# Side-chain changes in a minibinder against a short-chain dehydrogenase

The target, a short-chain dehydrogenase from Actinomycetes: MSRVSLEGQVAVVTGAARGVGELLARKLSARGAKIALVGLEPDALKQVSERLHGDSDHWYADVTDHEAMARVAAEVKERFGKVDIVVANAGVAGGGPFADSDPQVWRRVVEVNLIGSAVTARAFLPLLQESRGYLLQIASLAAITPAPMMTAYCASKAGVEAYAHCLRAEVGHQGVRVGVGYLSWTDTDMVRGADQDEVMRELRQRLPWPANKTYPLGPAVDRIVAGIERRSAHVYGQGWLRGMQGVRGYLPGLIGTVGQREMRRFAPRLQGMRTGLVGAGGSADEETKATQRS

The starting minibinder, 84 residues long: GIETLKAQIKTDTEIIGTLTAEYNTLTAALKEAKDRARREGASPEIKALIAALEGAIETVMMKLFVFEMLRMIHEADLEEAERQ

Here is the predicted structure of the unmutated complex.
Amino acid sequence: MSRVSLEGQVAVVTGAARGVGELLARKLSARGAKIALVGLEPDALKQVSERLHGDSDHWYADVTDHEAMARVAAEVKERFGKVDIVVANAGVAGGGPFADSDPQVWRRVVEVNLIGSAVTARAFLPLLQESRGYLLQIASLAAITPAPMMTAYCASKAGVEAYAHCLRAEVGHQGVRVGVGYLSWTDTDMVRGADQDEVMRELRQRLPWPANKTYPLGPAVDRIVAGIERRSAHVYGQGWLRGMQGVRGYLPGLIGTVGQREMRRFAPRLQGMRTGLVGAGGSADEETKATQRS
Amino acid sequence: GIETLKAQIKTDTEIIGTLTAEYNTLTAALKEAKDRARREGASPEIKALIAALEGAIETVMMKLFVFEMLRMIHEADLEEAERQ
């Protein structure tokens, strides 16, 4: 697929206040794109916007709020005249034993990651149809392989992958390209937060190489930018993830066997594990929900 | 039995060793190809070589992941068999 110049293109990035989203916004801007930053941290988004090289602006919105996202899409169109690229990157994680998890936290992970991705797509799809643009849905290694103690996250990311492929098949005749992005453990606040729990850290360390490594953010985002320039159907932040597609059908069986034995090893230590949302998006989400409940 | 599991683990370990050596060879070749592209420019031939090496590395990494998982399974089975 030939590369598409980003000069003058308008890119919307959700979850843009930090991590993958922030760096992606910066690298797209450096390539000449105008950037619409969307997220739950208005001060952080403003700071990101002010540090970009080119034209940018920011919006506060919860990606699960369809009315808010519809307003953002209208305002982005007003501000920039079009939308060429949408990166649905907003996400949260939660871990720990399923039986001990707070059902509201479990539900919220699915809402943000899966429902929020679909709400984002619905809000911007008319504009992408006009521009014959590109929608990139950020999934995860968790879409390719299950893992114990990650039921909400794995379910949500597998769902993102599945619906994105459905949408790709549905809208391709309109000139809209739809891609799925895959990342493994990438050096972000989310991964660092998960590693603070001893059991989660130890379980991650026991994964077979190369799944047990934390990967640098810069090279991963460089690969995402290249995928955006090519309007790729699949974008891999780490190249080995492409290889995993060849064996993904066997992974639930292998993980089932290994996971059962690892859970037996860690069973005495599972009591007292923290199971709240992790990462910057998770913290902002918790603050927003607490405000709404008051 | 125990002897079968020990033989399987030995075979797993030998395969992992072979794949690791292949991985190291391929990653060294990829680094050289990328260094050449920076020095001389990325001709179509160098780009094709880089892509082929990247594909081969991805395949080897996938195989390493699978065999590491299999060895973990066989080691857990052996540990259980030795407890009895």

The site combined a target loop, Pro208 to Ala211, with a largely nonpolar helical surface running from Gly239 to Val258 and bordered by arginines. The binder laid its second helix along this surface, while Tyr23 on its first helix touched target Trp209.

All structures and binding effects described here were computed, and none was tested experimentally. Each trial was compared with the parent, meaning the best design up to that point.

## Along the binder's second helix

Trial 1 made the change M72Y, and the modelled interface was about as good as before. Binder Met72 had rested against target Pro208, whereas the tyrosine lay against Val258, Arg261 and Glu262 and hydrogen-bonded to the glutamate. Binder Phe65 also lost touch with target Leu251, so gains and losses may have cancelled. The starting design remained the parent.

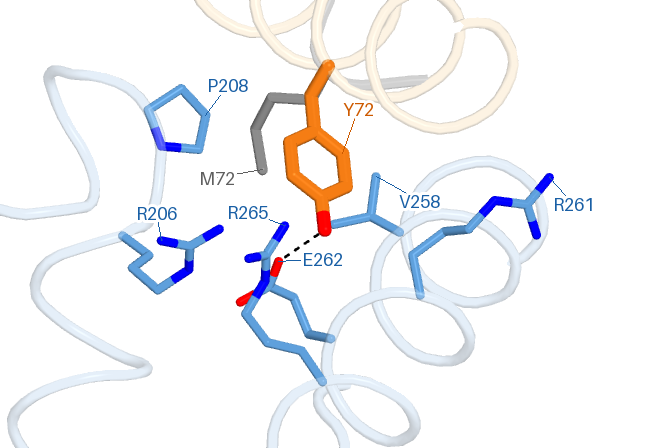
M72Y, with the old side chain in gray, the new one in orange, and target residues including Pro208, Val258, Arg261 and Glu262 in blue. Dashes in these pictures mark polar contacts in a single prediction; only those that persist from model to model count as bonds in the text.

In trial 2, M62T/M69Y left predicted binding essentially unchanged and was not kept. Binder Thr62 still met target Gly243 and Val247, and Tyr69 covered the same Pro208, Leu254, Ile255 and Val258 as the methionine. Binder Glu58 gained a salt bridge to target Arg223 and contact with Trp240, without evident benefit.

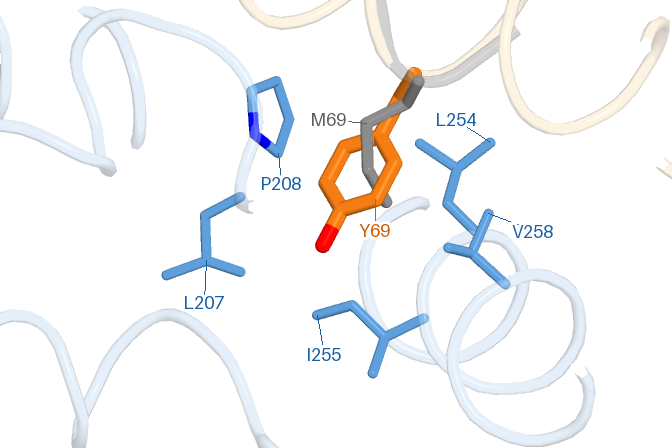
M69Y beside target Pro208, Leu254, Ile255 and Val258.

Trial 3 introduced E58D/E68N, and the design was expected to be a stronger binder. Binder Glu58 had formed a salt bridge with target Arg242. The shorter aspartate gave that up, stayed against Gly239 and hydrogen-bonded to the backbone of Trp240. Binder Glu68 had simply leaned on target Pro208, whereas Asn68 bonded to the backbone of Trp209.

Short polar side chains bonded to backbone can fix a helix more precisely than a flexible, exposed salt bridge. That may have outweighed the loss of contact between binder Phe65 and target Leu251, although neither change was tested alone. Both were carried forward.

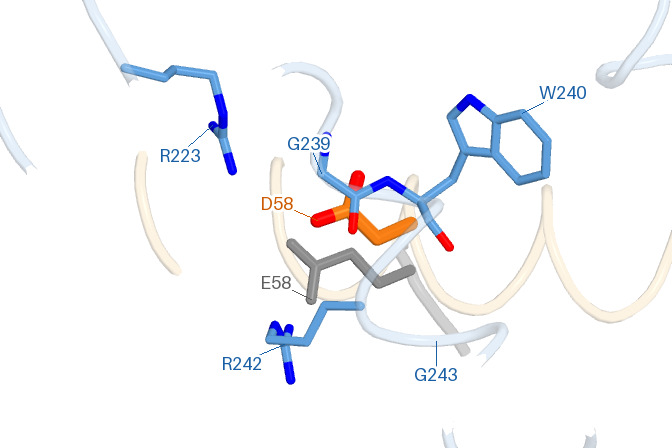
E58D with target Gly239, Trp240 and Arg242.

With E79D in trial 4, the modelled interface held level, and the parent was retained. Binder Glu79 had paired with target Arg265, while the aspartate found no lasting partner. This salt bridge apparently contributed little.

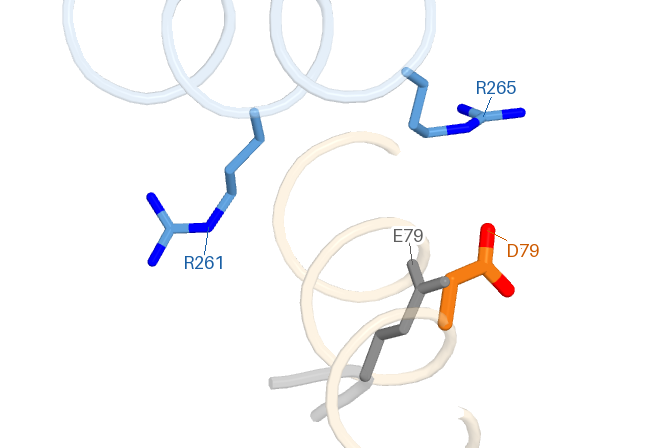
E79D near target Arg261 and Arg265.

## Where the target's loop meets its helices

Trial 5, F65Y, made no appreciable difference to predicted binding and was set aside. Like binder Phe65, the tyrosine sat among target Pro208, Pro210, Ala211 and Met244. Its hydroxyl added a hydrogen bond to target Thr145, while binder Met72 lost contact with Val258. The new bond may only have repaid the cost of taking the hydroxyl out of water.

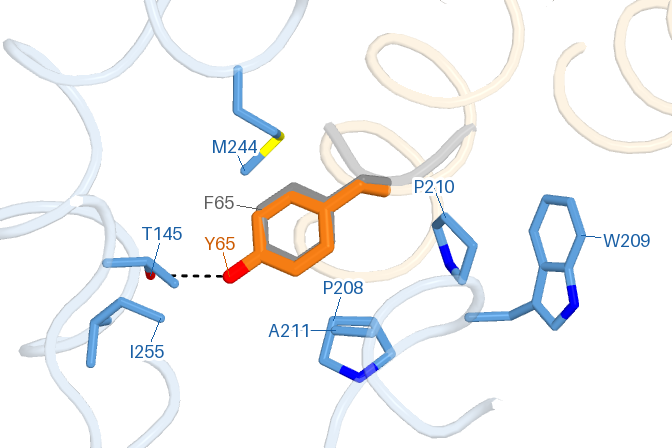
F65Y among target Thr145, Pro208, Pro210, Ala211 and Met244.

Trial 6 tested F65I, which was expected to be a far weaker binder and was dropped. The complex could not be modelled reliably, so the isoleucine's contacts were unknown. A shorter, branched side chain plausibly could not fill the space that the ring had occupied between the target's loop and Met244.

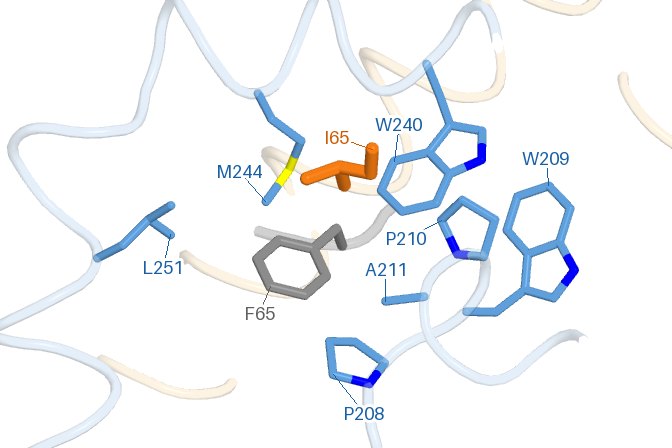
F65I with target Pro208, Pro210, Ala211 and Met244.

Under M61Y/A76D in trial 7, the modelled interface deteriorated sharply, and the parent stood. Binder Met61 had nestled against target Trp209, Pro210 and Trp240, and Ala76 against Arg261, but the variant had no trustworthy placement. A rigid ring may have crowded a space suited to flexible methionine, or aspartate may have unsettled the helix. The two effects could not be separated.

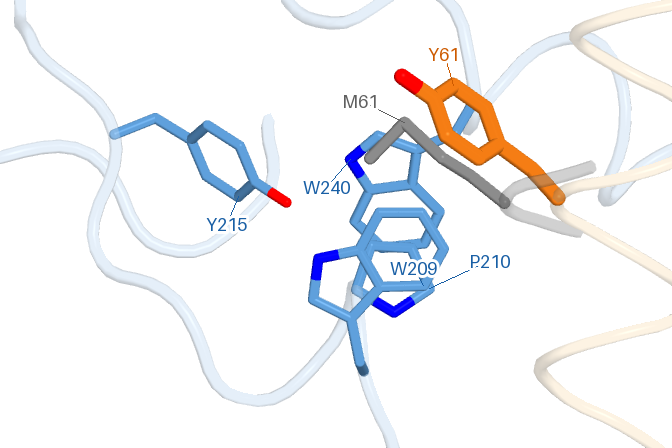
M61Y beside target Trp209, Pro210, Tyr215 and Trp240.

## The Leu254 patch and the Trp209 loop

Trial 8 made the change I73T, and the modelled interface improved. Binder Ile73 had touched target Leu254, Thr257 and Val258; the smaller threonine kept Leu254 and Thr257. Elsewhere, binder Phe65 gained target Trp240 and Leu251, while binder Met62 drew away from Met244 and Val247. Less bulk at position 73 may have let the helix settle and seat the ring more fully. This design became the parent.

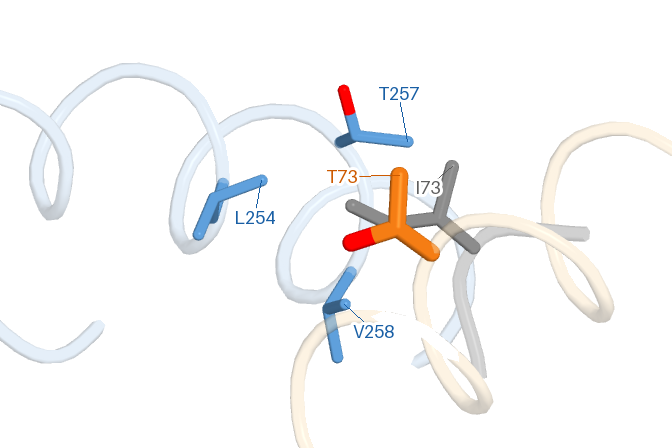
I73T facing target Leu254, Thr257 and Val258.

The Y23W/N68D design of trial 9 was expected to be a weaker binder and was not adopted. Binder Trp23 still touched target Trp209, and Asp68 preserved both the Pro208 contact and the bond to the Trp209 backbone. Binder Phe65 gained a backbone hydrogen bond with Trp209, while Met61 lost target Tyr215. These shifts did not clearly explain the result. A charge beside the loop's backbone may have been costly, but so may the bulkier tryptophan.

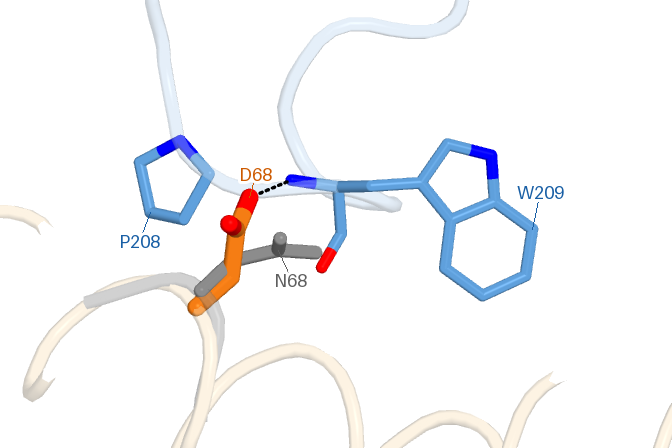
N68D next to target Pro208 and Trp209.

Trial 10 combined M69L/D77L, giving what was expected to be a stronger binder. Binder Leu69 held on to target Pro208, Leu254 and Ile255, though not Val258. Binder Asp77 had only grazed target Thr257, whereas Leu77 rested against it. Leucine favors helices, is less flexible than methionine and is easier to bury than aspartate, any of which could have helped. The pair passed together into the new parent.

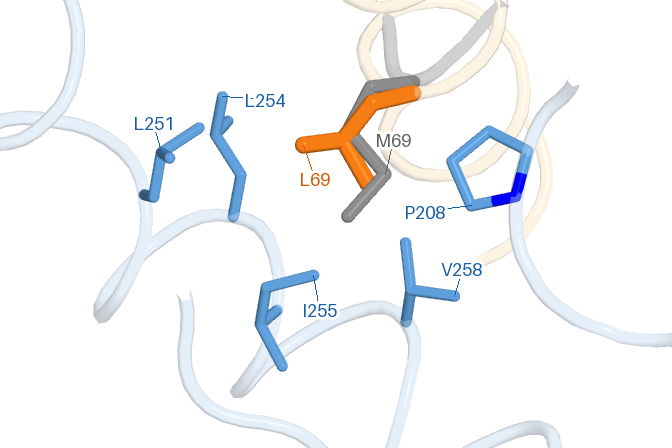
M69L among target Pro208, Leu254, Ile255 and Val258.

## The arginine edge

After E79Q/R83V in trial 11, the modelled interface was neither better nor worse, and the parent stayed. Binder Gln79 lost the glutamate's salt bridge and merely brushed target Arg261. Val83 removed the like-charge encounter between binder Arg83 and target Arg264, but also their packing, while binder Met62 regained target Met244. Lost attraction and relieved repulsion may have balanced.

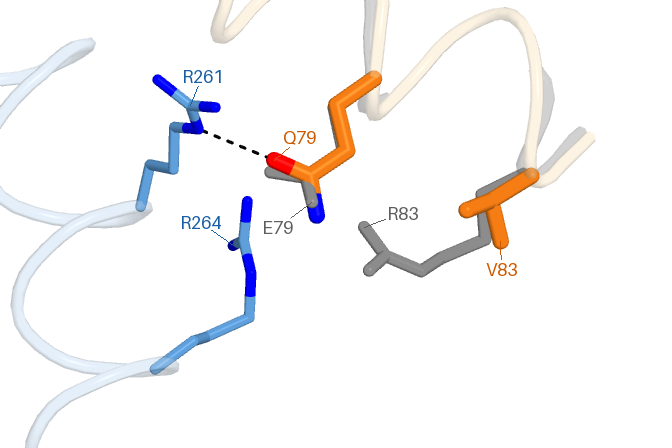
E79Q/R83V opposite target Arg261 and Arg264.

Trial 12, L64Q/E79D, was expected to bind about as well as the parent and was not kept. Binder Gln64 lay against target Trp209 as the leucine had and added a hydrogen bond, perhaps offset by binder Met61 losing that tryptophan. Asp79 maintained the salt bridge to target Arg261.

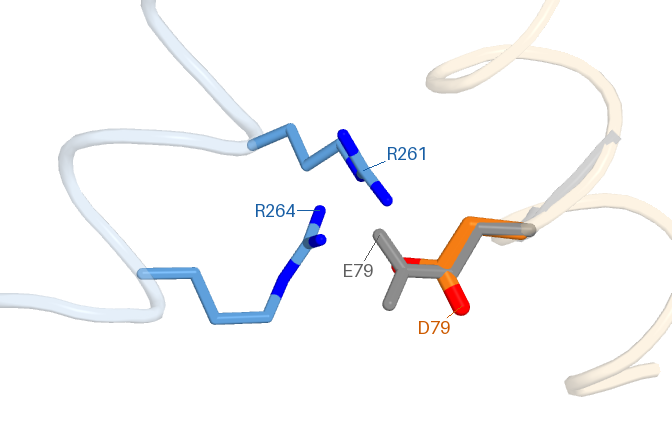
E79D with target Arg261 and Arg264.

In trial 13, E79Y left the modelled interface on a par with the parent, which was retained. The binder's tyrosine traded the salt bridge for packing against target Arg261 and Arg264, suggesting that this edge did not require a negative charge.

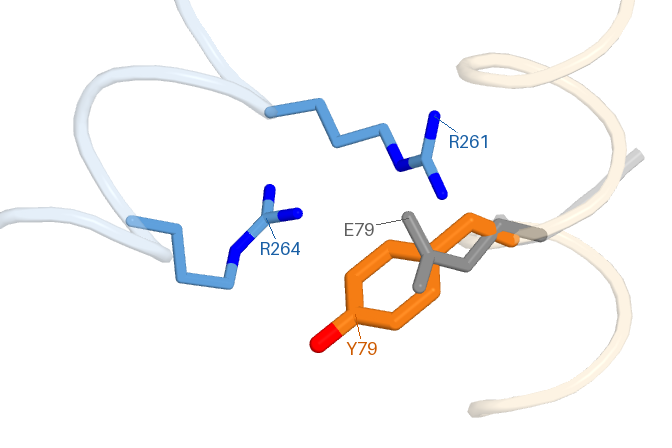
E79Y alongside target Arg261 and Arg264.

## The Met244 pocket and the interface's margins

Trial 14 introduced F65K, and the modelled interface deteriorated greatly. The lysine still reached target Pro208, Ala211, Trp240 and Met244 and made a backbone bond with Trp209, but it lost Pro210 and Leu251. The binder also lost the Asp58 bond to Trp240, the Val66 contact with Val247 and the Glu79 salt bridge. Placing a charge in this nonpolar pocket probably disturbed the whole helix's fit. The change was discarded.

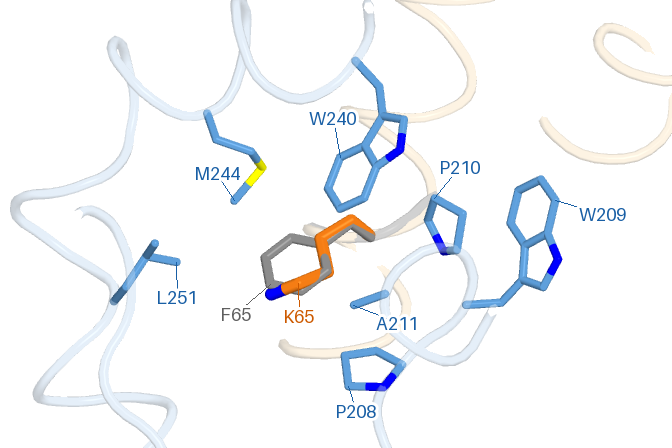
F65K among target Pro208, Pro210, Trp240, Met244 and Leu251.

With Y23L/E79D in trial 15, predicted binding stayed about the same, and the parent was kept. Binder Leu23 took over the contact with target Trp209, and Asp79 paired with Arg261. An aromatic ring therefore seemed dispensable at position 23.

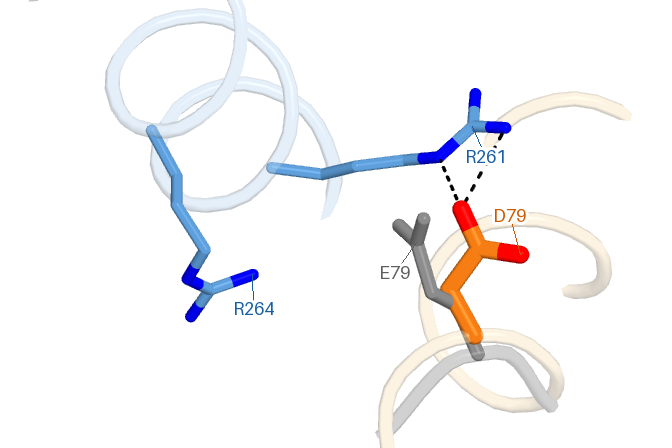
E79D beside target Arg261 and Arg264.

Trial 16 tested F65V, which was expected to be a weaker binder and was not carried forward. Valine touched target Pro210, Ala211, Trp240 and Met244 but fell short of Pro208 and Leu251. Binder Asp58 lost its backbone bond, Met61 lost target Trp209, and Val66 lost Val247. An underfilled pocket was the likely cause, though the contacts did not explain why isoleucine, in an earlier parent, had cost more.

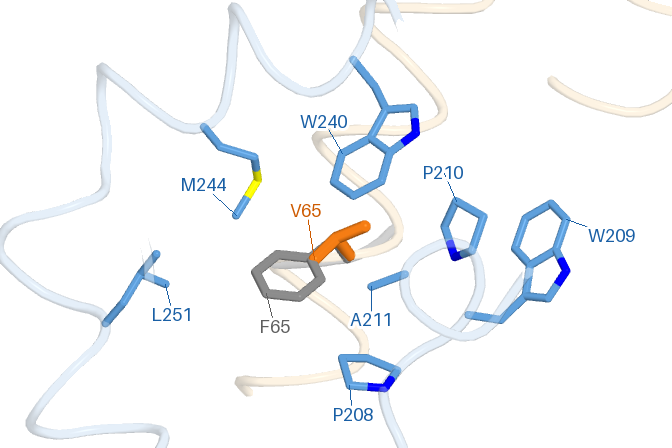
F65V with target Pro208, Pro210, Trp240, Met244 and Leu251.

## The whole interface

The best design came from trial 10, carried E58D/E68N/M69L/I73T/D77L, and was expected to be a far stronger binder than the start. Its interface was modelled with confidence.

Its sequence: GIETLKAQIKTDTEIIGTLTAEYNTLTAALKEAKDRARREGASPEIKALIAALEGAIDTVMMKLFVFNLLRMTHEALLEEAERQ

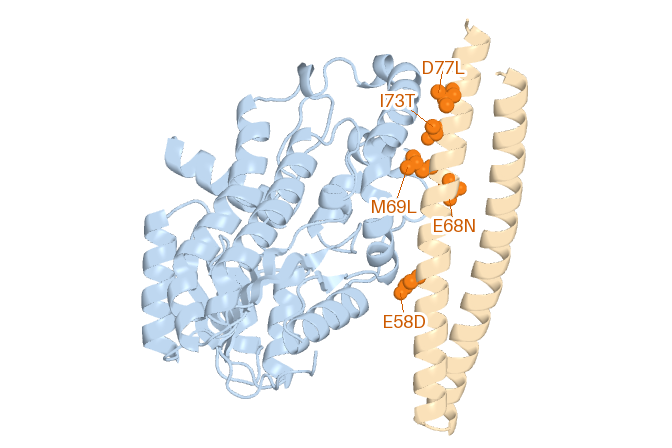
The final complex, with the target in pale blue, the binder in pale orange and the side chains that differ from the start as orange spheres.

The predictions favored an aromatic ring at binder position 65, between the target's proline-rich loop and Met244. Phenylalanine or tyrosine served there, while smaller branched residues and lysine were the ones to avoid. Around the ring, nonpolar Met61 and Leu69 covered the target's tryptophans and its Leu254 patch.

They also favored short polar side chains that reached the target's backbone, as the Asp58/Asn68 pair did, along with a small threonine at 73 and the leucine pair at 69 and 77. M61Y/A76D and Y23W/N68D were disfavored as combinations. Position 79 accepted acidic, neutral and aromatic residues, suggesting that close fit at the centre mattered more to this target than charge pairing at its arginine edge.